User: An arginine juts from a helix of my target, a DUF3781 domain-containing protein from Lactobacillaceae, and meets both oily and acidic side chains of an 86-residue minibinder.

The target sequence is MLDNSELLALIKERVCYTDLVYQRVNTKLKVDLSRAEIETLVQAILGDQQAMLKKRGKNYYVTSLARHTRLTINSFNFRLITADRI

The starting binder is GLEEAFDILAKQAENEMEKLFVRILREVAKEYADAIRKKFKSEREYLELVTFIFDLLKVEAEEEGGKLSEEEIREKARKEVKEALQ

Co-folded model of the target and the binder:
Amino acid sequence: MLDNSELLALIKERVCYTDLVYQRVNTKLKVDLSRAEIETLVQAILGDQQAMLKKRGKNYYVTSLARHTRLTINSFNFRLITADRI
Amino acid sequence: GLEEAFDILAKQAENEMEKLFVRILREVAKEYADAIRKKFKSEREYLELVTFIFDLLKVEAEEEGGKLSEEEIREKARKEVKEALQ
């Protein structure tokens, strides 16, 4: 059983994106980032040593207080589903 | 086509709530079928779209403690289809 830091590292390695999620991230976070910039942001959040990881139902929720962002990631296929400001 | 994508998605529904999501999303997709077919050109793209929205509906239901009416689900599905069509 992986501890949270090992699980977060796995999520960071495996996270993937549909074409649709990029527009959703920009809309939800009220930003206008390129695809590459969004992927960099997601990697930064997943690499944040202070990130809080929680599994609820079929999803991982990864919260970065420093970046005021929560990521929702499917735990079976590691697809980024959405992002929210916190 | 679009109906085949929903047939595949329906096999992923694991409980009655998820089956309801698929049914309602299928109905909403019929409302926007012309626009969906103009923007998305393949069965793979249709499946990616409907799976993406299905995952979002599950996230929304978890946030509401599993207490969404059919009309609330339908309105959320319409919102997500419209956003995907932008």

How do they fit together?

Reply: That arginine is R24. The binder's third helix lies against it and against target L20, V21 and I81, while the fourth helix supplies its acidic partners. Nothing here comes from an assay: structures and binding effects alike are a model's predictions. Each round is compared with the incumbent, the best design so far.

User: What does K58→N do in the binder's third helix?

Reply: It is predicted to strengthen binding greatly. Binder K58 sits close to a target lysine, also numbered K58, whereas the neutral asparagine makes no lasting contact with the target. Relief of charge repulsion is the likely benefit. Elsewhere, binder E48 gains contacts with target T18 and D19, and binder E83 loses its salt bridge to R24. This design becomes the incumbent.

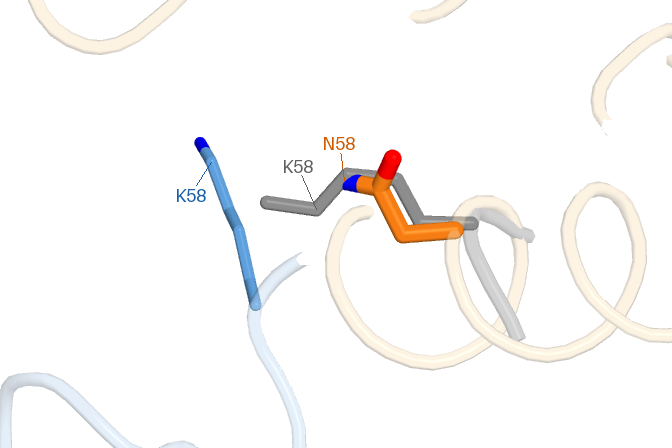
Binder K58→N beside target K58, with the old side chain in gray, the new one in orange and the target residue in blue. The close-ups each come from a single predicted structure, whose polar contacts are dashed; the discussion ignores those that don't recur across predictions.

User: And E62→K, further along that helix?

Reply: The design is predicted to bind far worse. Binder E62 hydrogen bonds with target N59 and Y61 and has a backbone hydrogen bond to R56. Lysine loses these bonds and only grazes R56. Its positive charge is probably also unwelcome near target R56 and K58. The glutamate stays.

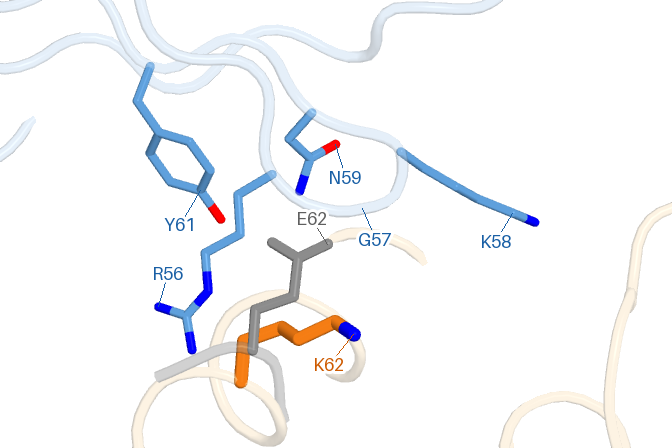
Binder E62→K with target R56, G57, K58, N59 and Y61.

User: What about E48→F, earlier in the same helix?

Reply: That substitution is expected to hurt. Although binder E48 lies near the like charge of target D19, it hydrogen bonds to that residue's backbone and rests against T18. Phenylalanine leans on target R79 instead. The ring cannot replace the hydrogen bond, which may outweigh any relief from repulsion, and the incumbent stands.

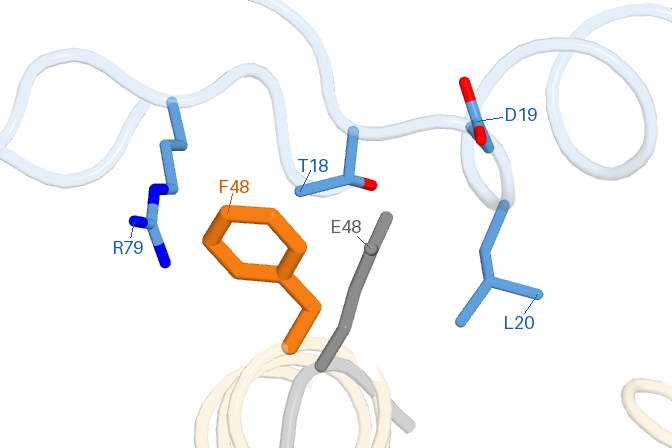
Binder E48→F with target T18, D19, L20 and R79.

User: How does E48→D compare?

Reply: Predicted binding is about the same. The shorter acid trades the contacts with target T18 and D19 for a salt bridge to R79. Binder Q12 also gains a backbone hydrogen bond to target K58, while binder E62 loses its own to R56. These exchanges seem to cancel, and E48 is retained.

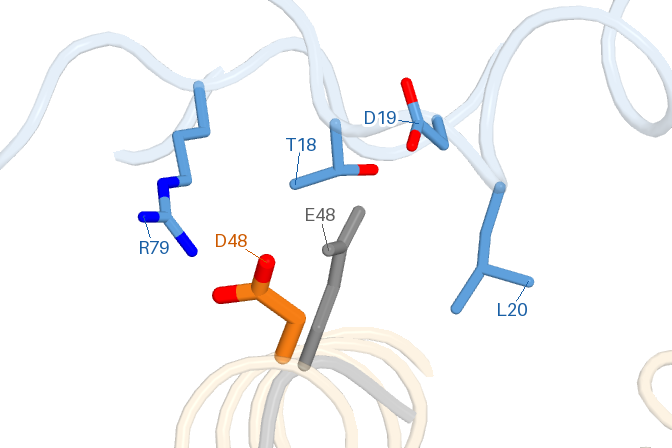
Binder E48→D with target T18, D19, L20 and R79.

User: What happens with L47→F and E62→D together?

Reply: The pair is predicted to bind better. Both lie in the binder's third helix, where position 47 has no stable target contact before or after. D62 keeps the hydrogen bond to target Y61 and nestles against R56 and Y61, though the glutamate's bonds to R56 and N59 are absent here. The shorter acid may fit more snugly, but this round cannot assign credit to either substitution. Both are carried forward, despite binder K76 now approaching the like charge of target R24.

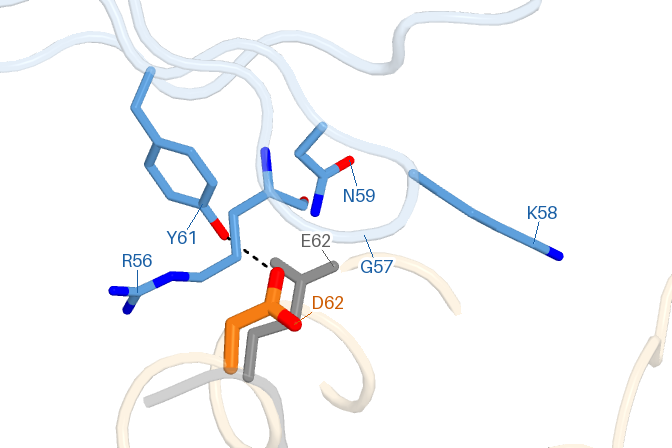
Binder E62→D with target R56, G57, K58, N59 and Y61.

User: What is the effect of L56→Y, in the middle of the third helix?

Reply: The predicted effect is negative. Binder L56 packs against target R24 and I81. Tyrosine still touches R24, reaches T82 and hydrogen bonds to K28, but gives up I81. The new contacts apparently do not repay the loss of a close hydrophobic fit, so leucine stays.

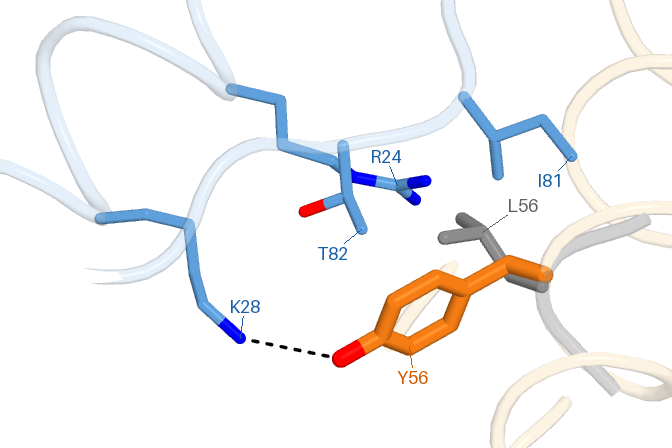
Binder L56→Y with target R24, K28, I81 and T82.

User: And next door, D55→L?

Reply: This is predicted to weaken binding sharply. Binder D55 lies against target I81, and so does the leucine. The only other difference is that binder K76 is no longer near target R24, so the contacts do not explain the loss. The incumbent keeps its aspartate.

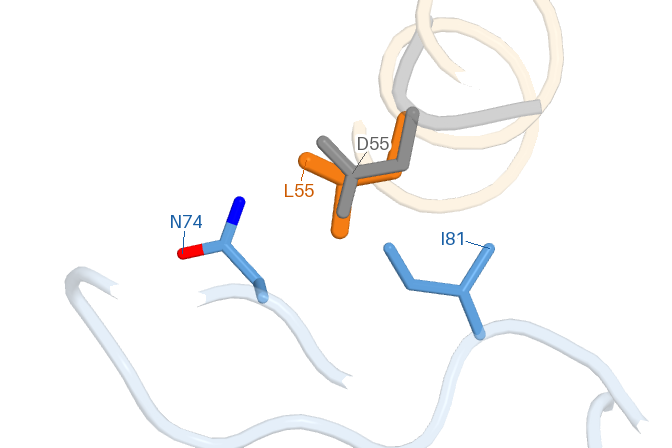
Binder D55→L with target N74 and I81.

User: How does L56→D fare?

Reply: It is expected to hurt badly. Aspartate stays against target R24 and adds a salt bridge to it, but the leucine's contact with I81 disappears. Moving a charge out of water into a partly oily site is costly, and the bridge probably cannot cover both that cost and the lost packing. The substitution is dropped.

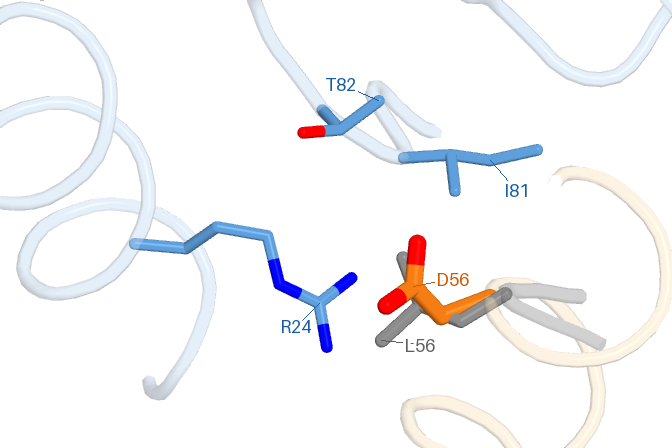
Binder L56→D with target R24, I81 and T82.

User: What about F52→V, a helical turn earlier?

Reply: The design is predicted to bind worse. The ring of binder F52 spans L20, V21 and R24 on the target helix. Valine touches T18 and L20 but falls short of V21 and R24, suggesting that it is too small for this patch. A new hydrogen bond from binder T51 to target R79 does not rescue it, and F52 remains.

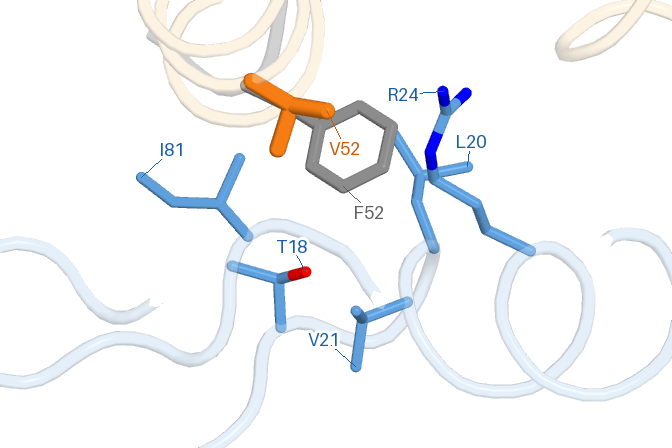
Binder F52→V with target T18, L20, V21, R24 and I81.

User: In the fourth helix, what does E80→I do?

Reply: It leaves predicted binding essentially unchanged. Binder E80 forms a salt bridge with target R24, while isoleucine finds no steady partner. Binder A84 gains contact with target L20, and binder F52 slips off V21. The bridge appears dispensable, perhaps because water competes well for these charges. The incumbent holds.

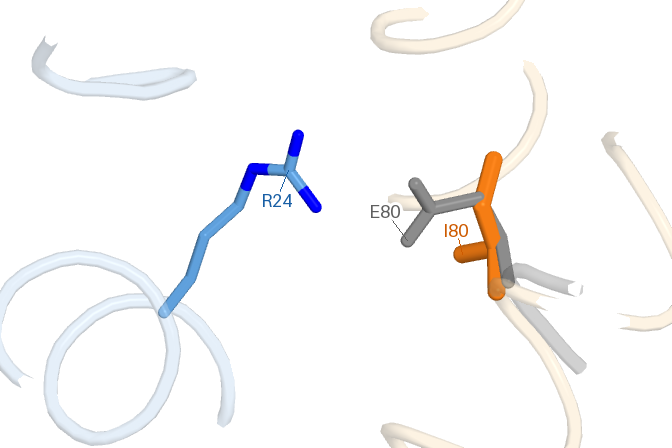
Binder E80→I with target R24.

User: Back in the third helix, what about L56→E?

Reply: The predicted effect is strongly negative. Glutamate lies against target R24 and forms salt bridges with both R24 and K28, yet it loses the leucine's hold on I81. As with aspartate, charge pairing seems a poor replacement for hydrophobic packing here. L56 is kept.

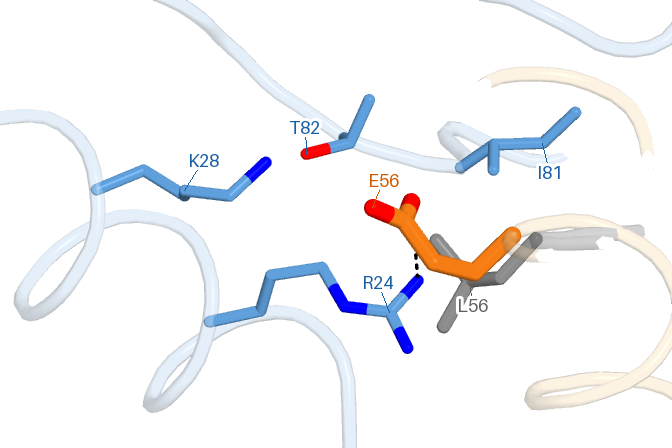
Binder L56→E with target R24, K28, I81 and T82.

User: And E80→S?

Reply: This one is expected to help. Serine gives up the salt bridge to target R24 and has no persistent target contact. Elsewhere, binder T51 hydrogen bonds to target R79, binder E83 gains a backbone hydrogen bond to Q23, and binder K76 is no longer close to R24. Isoleucine also removes the bridge and the K76 encounter without a predicted gain, so those changes alone are not enough. The small polar residue may let the helices settle differently. S80 joins the incumbent.

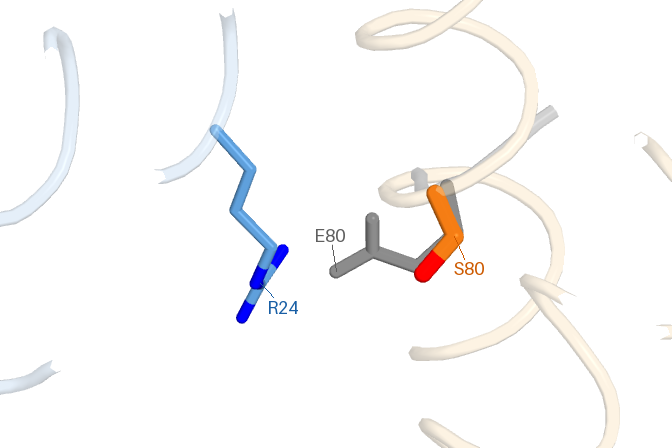
Binder E80→S with target R24.

User: What comes of L56→M?

Reply: The design is predicted to bind much worse. Methionine keeps the contact with target R24 but touches T82 in place of I81. Along the helix, binder E48 and T51 lose their hydrogen bonds to target D19 and R79, and binder L49 leaves L20, although A84 now meets it. Methionine is hydrophobic too, so leucine's branched shape probably matters as well. The incumbent is unchanged.

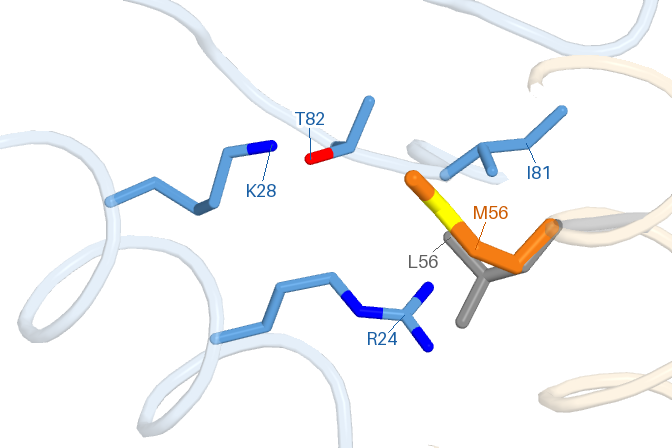
Binder L56→M with target R24, K28, I81 and T82.

User: What does R44→E do, near the start of the third helix?

Reply: It is predicted to weaken binding. Binder R44 makes a salt bridge with target D19, whereas glutamate makes no lasting contact, and the bond from binder T51 to target R79 also goes. The acidic target loop residue presumably prefers a positive neighbor. Arginine stays.

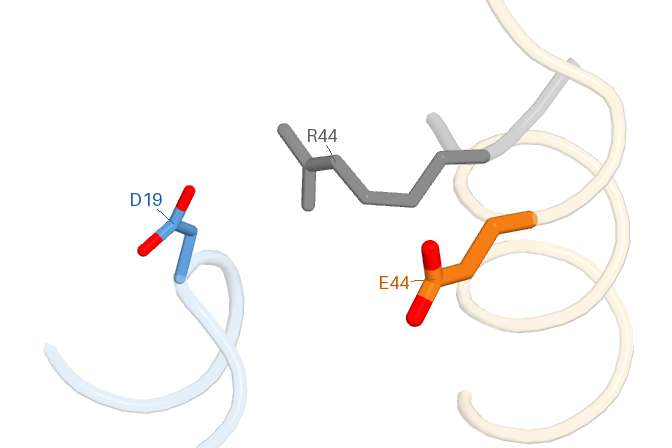
Binder R44→E with target D19.

User: How about S42→D combined with D55→A?

Reply: Together they are expected to hurt greatly. Binder position 42, in a loop, has no steady target contact in either form. In this incumbent, D55 hydrogen bonds to target N74 and touches I81, and alanine keeps only the latter contact. The hydrogen bonds from binder E48 and T51 vanish too. A need for a polar group at 55 would also fit the leucine result, but S42→D may share the blame. Neither is kept.

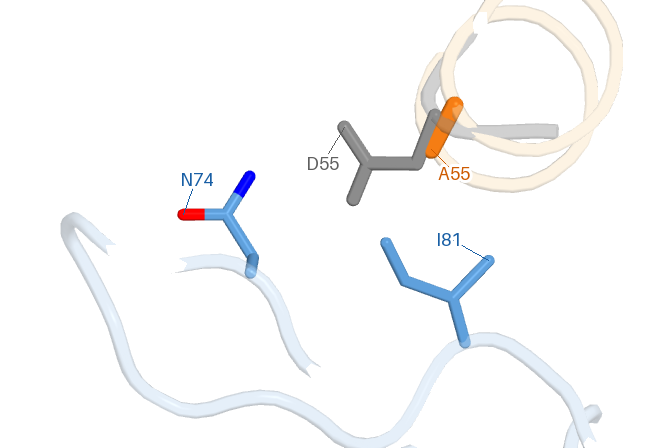
Binder D55→A with target N74 and I81.

User: And D62→W?

Reply: Its predicted effect is negative. In the current incumbent, binder D62 rests on target R56, makes a backbone hydrogen bond to it, and hydrogen bonds with N59 and Y61. Tryptophan retains only the packing against R56, while binder Q86 gains a hydrogen bond to target Q23. As with lysine, losing the polar network is the likely cause, and D62 stays.

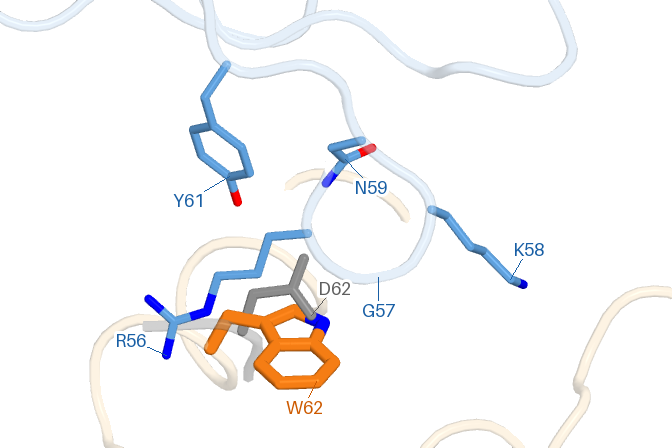
Binder D62→W with target R56, G57, K58, N59 and Y61.

User: Which design comes out best overall?

Reply: It is the one carrying L47→F, K58→N, E62→D and E80→S. It is predicted to bind far better than the start, and its interface is modelled with confidence.

Its sequence is GLEEAFDILAKQAENEMEKLFVRILREVAKEYADAIRKKFKSEREYFELVTFIFDLLNVEADEEGGKLSEEEIREKARKSVKEALQ

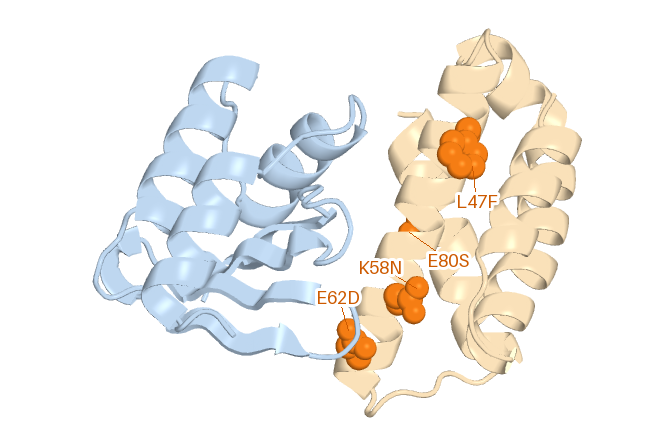
The whole final complex, with the target in pale blue, the binder in pale orange and the side chains that differ from the start as orange spheres.

User: So what does this target want from a binder?

Reply: The predictions favor a well-fitted hydrophobic face on the binder's third helix. That means a large ring at 52 to cover target L20, V21 and R24, and leucine at 56, where every replacement tried loses target I81. Binder F40, L49 and V59 extend this surface, though no round varies them.

Around it, they favor specific polar partners: arginine at binder 44 for target D19, an acid at 48 for the D19 backbone or R79, aspartate at 55 near N74, and an acid at 62 for R56, N59 and Y61. A neutral asparagine suits binder 58, opposite the target's lysine, and a small serine suits 80.

They argue against positive charge at binder 58 or 62, an acid at 44, aromatic rings at 48 or 62, a nonpolar residue at 55, and shrinking 52. They also disfavor trading the packing at 56 for a salt bridge to target R24, however inviting that arginine looks.